# Fitting a nanobody to a cupin domain

A site that mixes oily side chains with amides and charges poses a chemical problem: a binder must cover the hydrophobic surface while replacing the hydrogen bonds that polar groups make with water. Here the site belongs to a cupin domain-containing protein from the Terrabacteria group. All structures and binding outcomes below come from computation, and none has been measured.

Target sequence: MMFKKIIIPKEELQFRQDGFDNKYLINEGSRAIGLFAISKNQEIPAQISAQDVCFFIIEGNIEVMLDDKNFNMKEGELLLIPKQTAYTVKMIEDTKFLTVRM

Starting nanobody: QVQLVESGGGLVQPGGRLRLSCAASGFLFYGATMQWYRQSPGTERELVAAINASRDSTDYGDSVKGRFTISRDNAKTTVYLEMNSLKPEDTATYYCSAQLITPQYWGRGTQVTVSS

Backbone model:
């Protein structure tokens, strides 16, 4: 429903007091574009995707933890995680980020 | 750990209505987009409806828009699908799903059959 409209991602979600939130711009099984707003110290438990995953930090700071390497990511940074790779995510600060699965 | 249990399926005549429920357990519910998918034999699963944790964002498959309504009760950790004006093409197994980044958590499904 958001085709042909300019989106300002950081304005699409607000931080929740009692959890986190997300909104999907595209969500078609094997491909998705998601927006997330997650408060400091929250964690996303282990995820493994059949698709490659892109993380892009809109604002804030996260740690993405793989089996063999951890990445600290800040605003404007992008990380590509290959398919079939388990990862966890921890919010170092209140963070808004975009994901792409393809 | 995470369990998703669907109920409310059954046999209904065209034009009828059903309400599906999905009882969830675990902390995942409060941070997840909750979804309903459906699958007929010989087809791929398709998204029917989705609702985010704050309930201010909903999405529907084109074929069900205006007829189905997704809702969630966060205190009861339950998601619902209200299905109205049911058609034979709505016949499928309906699955509840929880999605953080991926739709990784699934229920076992409940059958909905629309037949005269």
């Amino acid at each position: 429903m958001m085709f042909k409209k300019i989106i300002i991602p950081k304005e699409e979600l607000q931080f929740r007091q009692d959890g986190f939130d997300n909104k999907y711009l595209i969500n078609e099984g094997s491909r998705a574009i998601g927006l997330f707003a997650i408060s400091k110290n929250q964690e996303i438990p282990a995820q493994i995707s059949a698709q490659d995953v892109c993380f892009f930090i809109i604002e804030g700071n996260i740690e993405v933890m793989l089996d063999d390497k951890n990445f600290n990511m800040k605003e404007g940074e992008l990380l590509l995680i290959p398919k079939q790779t388990a990862y966890t995510v921890k919010m170092i600060e209140d963070t808004k980020f975009l994901t792409v699965r393809m | 750990q995470v369990q998703l249990v669907e109920s409310g399926g059954g046999l209904v005549q065209p034009g009828g209505r059903l309400r599906l429920s999905c009882a969830a357990s675990g902390f995942l519910f409060y941070g997840a987009t909750m979804q309903w998918y459906r699958q007929s034999p010989g087809t791929e699963r398709e998204l029917v409806a989705a609702i985010n944790a704050s309930r201010d964002s909903t999405d529907y498959g084109d074929s069900v828009k205006g007829r189905f309504t997704i809702s969630r009760d966060n205190a009861k950790t339950t998601v619902y699908l209200e299905m109205n004006s049911l058609k034979p093409e709505d016949t499928a197994t309906y699955y509840c799903s929880a999605q953080l980044i991926t739709p990784q958590y699934w229920g076992r499904g409940t059958q909905v059959t629309v037949s005269s």

Numbering is sequential along each chain. Each design edits the incumbent, the best design so far.

## Design 1: Y30R, P103V, Q104D

Do these edits make binding tighter, looser or the same?

Prediction: Tighter, and this becomes the incumbent. In the binder's CDR1 loop, R30 gains a hydrogen bond to target Q42. In CDR3, V103 makes a backbone hydrogen bond to target Q47, and D104 trades bonds to the target backbone for a salt bridge with target R101. Any of the three may contribute.

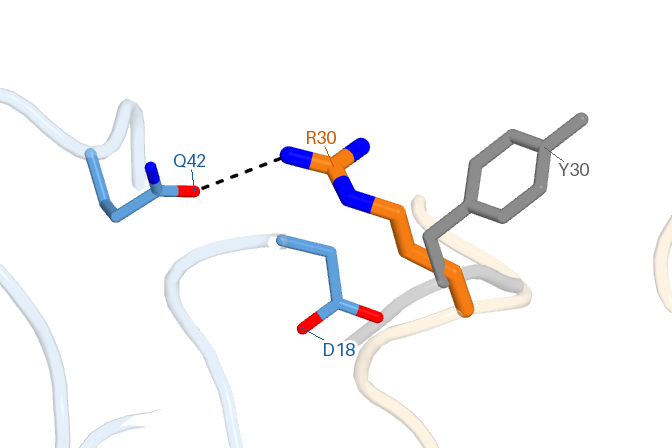
Y30R near target D18 and Q42, with the old side chain gray, the new one orange and target residues blue. Dashes in these pictures mark polar contacts in a single prediction; the discussion ignores those that don't recur across predictions.

## Design 2: G31V, L100S, T102V

Is binding impaired by these edits?

Prediction: Yes, severely, and no reliable pose emerges. In the incumbent, L100 rests against target F20 and P45, while T102 hydrogen-bonds to target Q47 and Y87. Serine offers less oily surface and valine lacks a hydroxyl, so either could be costly.

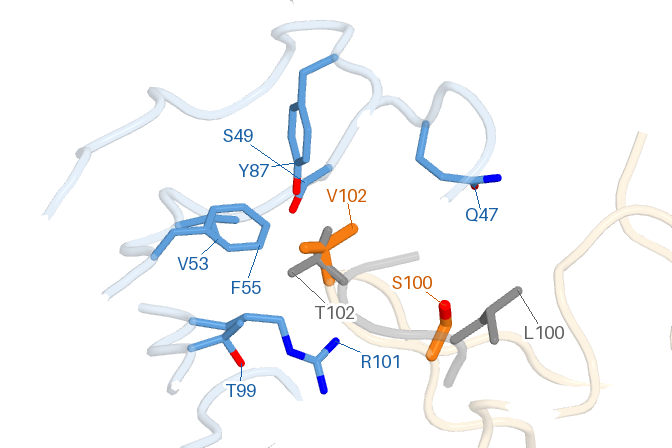
T102V and L100S near target Q47, V53 and Y87.

## Design 3: D56W, I101A, T102W

Do these edits help the binder stick?

Prediction: No, binding is far worse, and the pose is uncertain. The incumbent's I101 fills a pocket lined by target F20, F36, I44 and F97. Alanine probably underfills it, while tryptophan at 102 may crowd its surroundings.

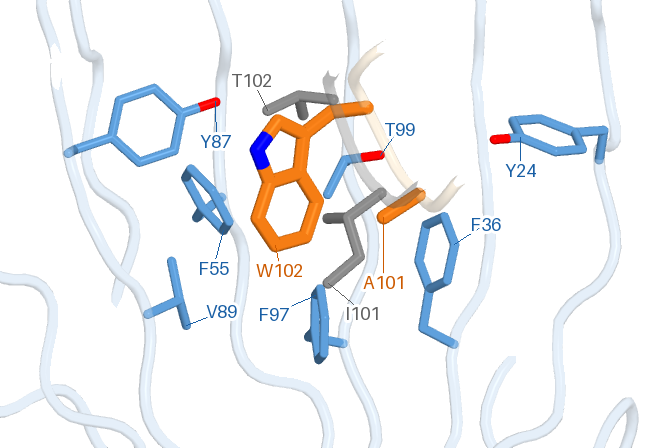
T102W and I101A near target F36, Y87 and F97.

## Design 4: Q35N, S54D, T102H

What is the verdict: tighter, looser or the same?

Prediction: Much looser, with no dependable structure to inspect. The edits alter hydrogen-bonding residues in every binding loop. Binder S54 bonds to target D21 in the incumbent, so aspartate there may introduce repulsion.

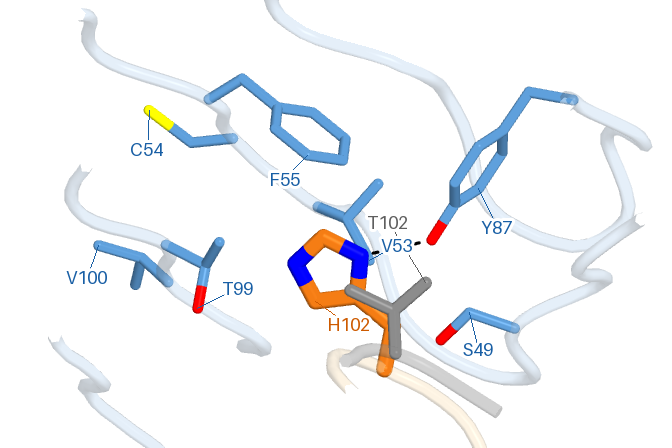
T102H near target V53, F55 and Y87.

## Design 5: I101F

Does this edit weaken binding?

Prediction: Yes, greatly. The ring occupies the hydrophobic pocket and reaches target I38, but binder L100 and T102 lose their hydrogen bonds to target Q47. In this setting, the extra bulk seems to displace CDR3.

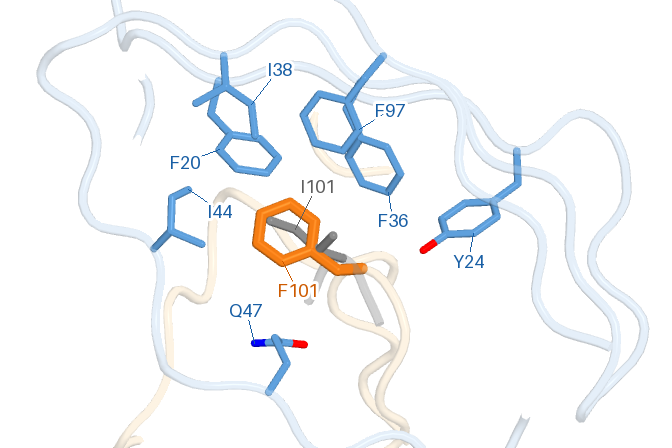
I101F among target F20, F36, I38 and I44.

## Design 6: L28R, S54I, T102D, V103F

Does the binder hold on better with these edits?

Prediction: No, far worse, and it cannot be placed reliably. Arginine puts charge where binder L28 meets target F20, aspartate does so beside target V53, and isoleucine cannot keep serine's hydrogen bond to target D21. Each is a plausible cost.

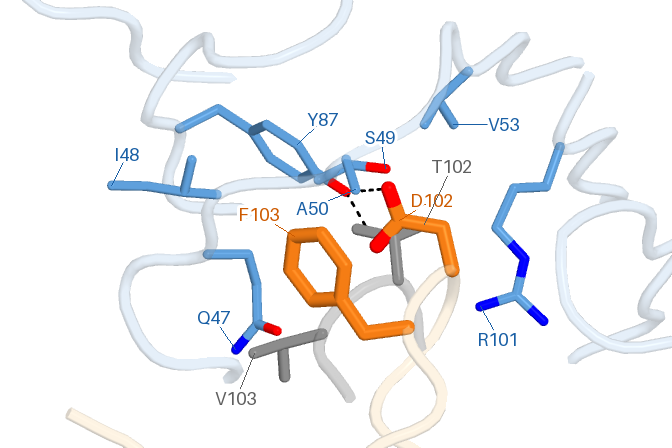
T102D and V103F near target Q47, V53 and R101.

## Design 7: N52E, L100M, T102S, V103Y

Is binding tighter, looser or unchanged?

Prediction: Far looser, without a trustworthy pose. Serine keeps the hydroxyl of binder T102 but lacks its methyl, which may matter beside target V53. Replacing binder N52 could also disrupt a bond to the backbone of target N22.

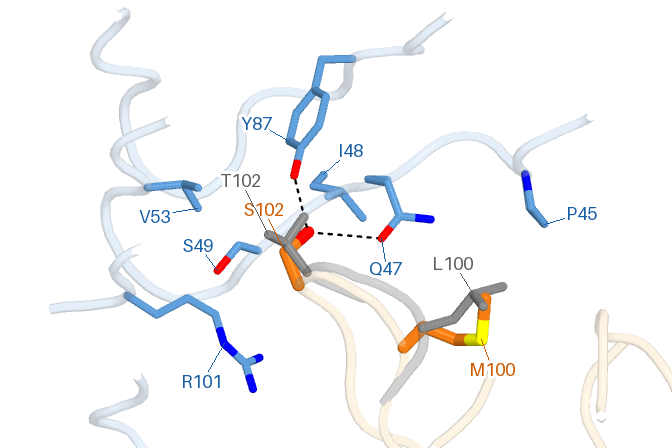
T102S and L100M near target P45, Q47 and Y87.

## Design 8: G31M

Does binding suffer from this edit?

Prediction: Yes, it weakens. Methionine reaches from CDR1 to target F20, but binder L28 leaves that ring and binder L100 leaves target P45. The new packing apparently fails to repay what it displaces.

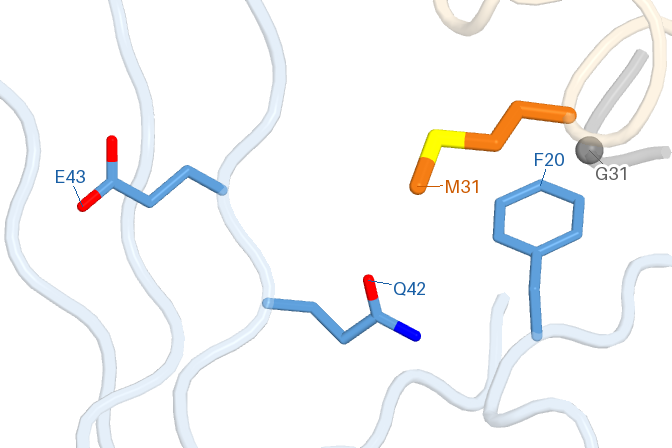
G31M near target F20, Q42 and E43.

## Design 9: T33Y

Does this edit improve binding?

Prediction: Yes, and it joins the incumbent. Tyrosine gives up threonine's hydrogen bond to target N22 and lies against both N22 and Y24, while binder I101 gains contact with target I38. Broader packing probably outweighs the lost bond.

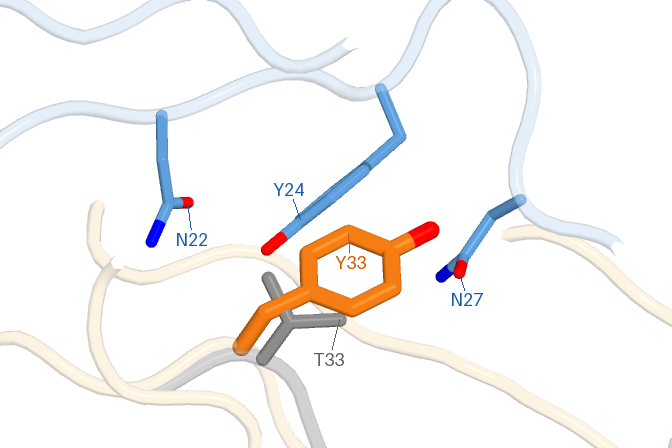
T33Y beside target N22, Y24 and N27.

## Design 10: Y33D, Q99T, L100F

Do these edits tighten, loosen or preserve binding?

Prediction: They loosen it greatly. Binder T99 keeps glutamine's partners, target Y24 and N27, but position 100 shifts from target P45 to F20. Binder R30 and N52 lose their hydrogen bonds to target Q42 and N22, suggesting a wider disturbance that a new salt bridge to target D18 cannot offset.

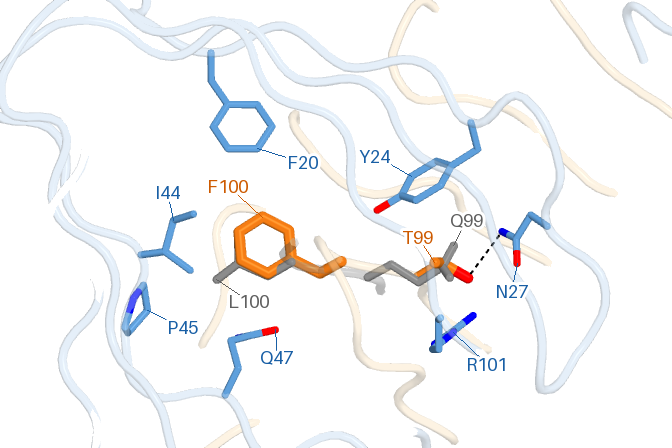
Q99T and L100F near target F20, Y24, N27 and P45.

## Design 11: S57T, Q99T, I101F

Is binding impaired by this combination?

Prediction: Yes. Binder position 57 still has no lasting contact, and position 99 keeps its partners. As in design 5, F101 comes with lost hydrogen bonds to target Q47, again suggesting a displaced loop.

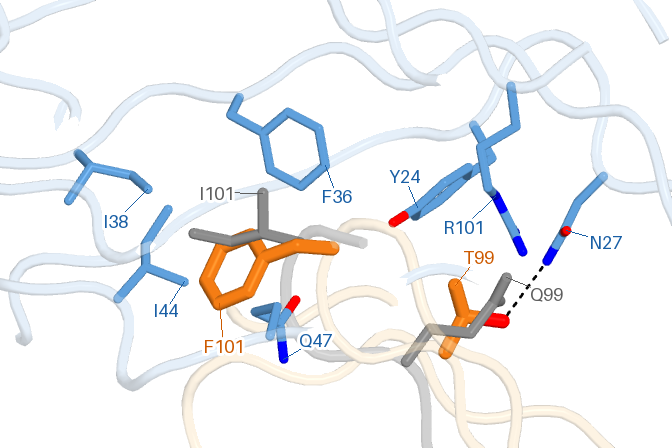
I101F and Q99T near target Y24, F36 and Q47.

## Design 12: G31M, Y33D, Q99T, I101F

Does the binder stick better with these edits?

Prediction: Yes, and all four enter the incumbent. Binder M31 covers target F20, binder D33 and N52 gain hydrogen bonds to target N22, and F101 fills the pocket while its neighbors keep their bonds to target Q47. Each edit has appeared in a losing design, so the benefit seems to depend on how they fit together.

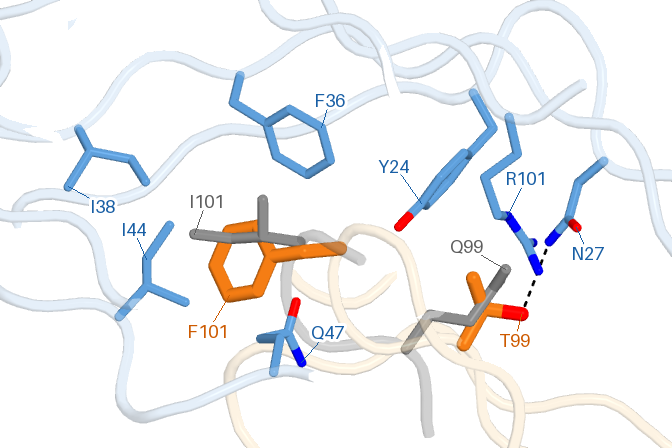
I101F and Q99T near target Y24, N27, I38 and I44.

## Design 13: D56G

Is the result tighter, looser or the same?

Prediction: Tighter, and G56 is carried forward. Neither residue at this CDR2 position touches the target consistently, so contacts do not explain the gain. Relief of repulsion is possible, since D56 lies near target D21 in the starting design.

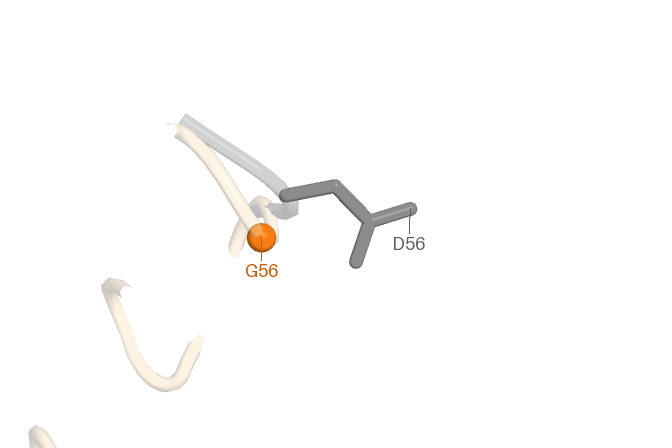
D56G, with no target residue close enough to draw.

## Design 14: M31I, T102W, V103Y

Do these edits harm binding?

Prediction: Yes, badly. Binder I31 still meets target F20, while W102 and Y103 both pack more widely. However, threonine's hydrogen bond to target Q47 disappears, as does binder L28's contact with target P45. The large rings may strain the fit.

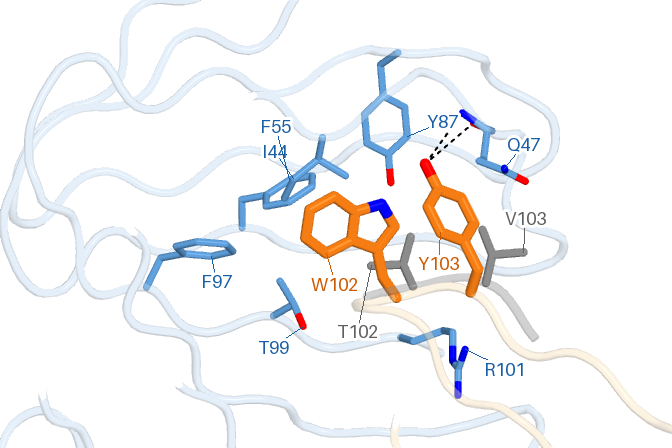
T102W and V103Y near target Q47, F55 and Y87.

## Design 15: L28M, D33I, F101L

Do these edits strengthen binding?

Prediction: No, it is much weaker. Binder M28 keeps contact with target P45, but I33 cannot form aspartate's hydrogen bond to target N22, and binder S54 loses its bonds there too. Binder L101 no longer reaches target F20 or I38. Both polar and packing losses may matter.

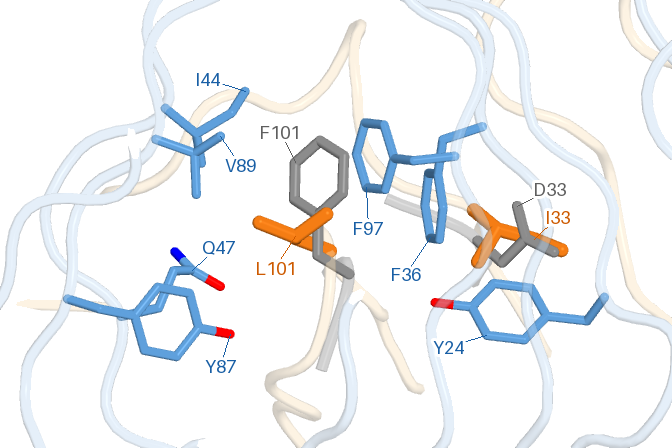
F101L and D33I near target Y24, F36 and I44.

## Design 16: L28I, Q35H, L100F

What is the verdict here: tighter, looser or unchanged?

Prediction: Tighter, making this the incumbent. Binder I28 stays on target P45, and H35 only grazes target N27. Binder F100 now lies against target P45 and Q47, unlike in design 10. Aromatic rings pair well with proline, which may explain the gain, though this edit is not tested alone.

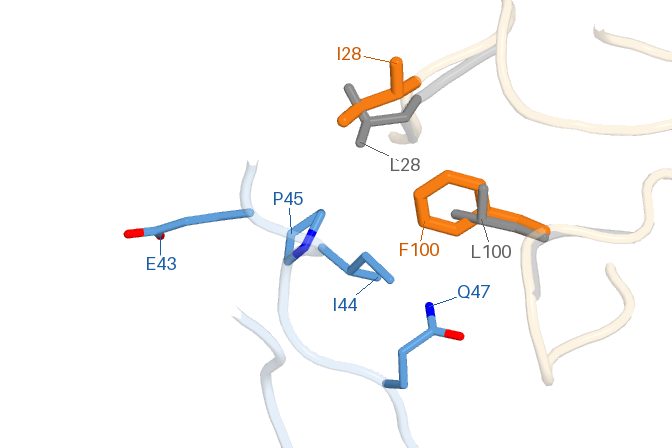
L100F and L28I near target P45 and Q47.

## Design 17: T102Q

Is binding impaired by this edit?

Prediction: No, it is roughly preserved, and the incumbent stays. Glutamine retains packing against target V53, T99 and R101, while its side-chain hydrogen bonding moves from target Q47 and Y87 to target T99. The exchange appears about even.

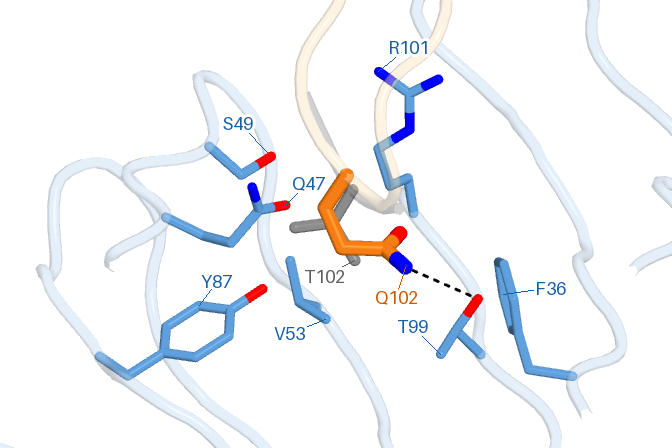
T102Q near target Q47, Y87, T99 and R101.

## What this target wants

Design 16 is the best overall, with far better predicted binding than the start. It carries L28I, Y30R, G31M, T33D, Q35H, D56G, Q99T, L100F, I101F, P103V and Q104D.

Final sequence: QVQLVESGGGLVQPGGRLRLSCAASGFIFRMADMHWYRQSPGTERELVAAINASRGSTDYGDSVKGRFTISRDNAKTTVYLEMNSLKPEDTATYYCSATFFTVDYWGRGTQVTVSS

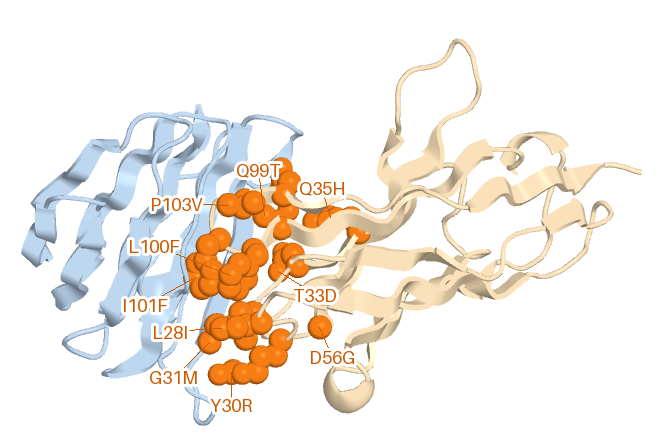
The final complex, with the target pale blue, the binder pale orange and side chains that differ from the start as orange spheres.

The predictions favor an interface centered on CDR3. Binder position 101 suits a substantial hydrophobic side chain in the pocket around target F36 and I44, with phenylalanine succeeding only alongside other edits. Position 102 suits threonine or glutamine, neutral residues that both pack and hydrogen-bond. In the best design, binder F100 covers target P45, binder T99 bonds to target N27, and binder D104 pairs with target R101.

In the other loops, the favored binder has hydrophobic residues at 28 and 31 against target P45 and F20, arginine at 30 toward target Q42, and glycine at 56. Polar residues at 33, 52 and 54 surround target N22, although tyrosine at 33 can also serve through packing.

The predictions disfavor combinations that shrink binder position 101 or put aromatic, acidic, purely oily or smaller residues at 102. They also disfavor added bulk that costs hydrogen bonds to target Q47 or N22.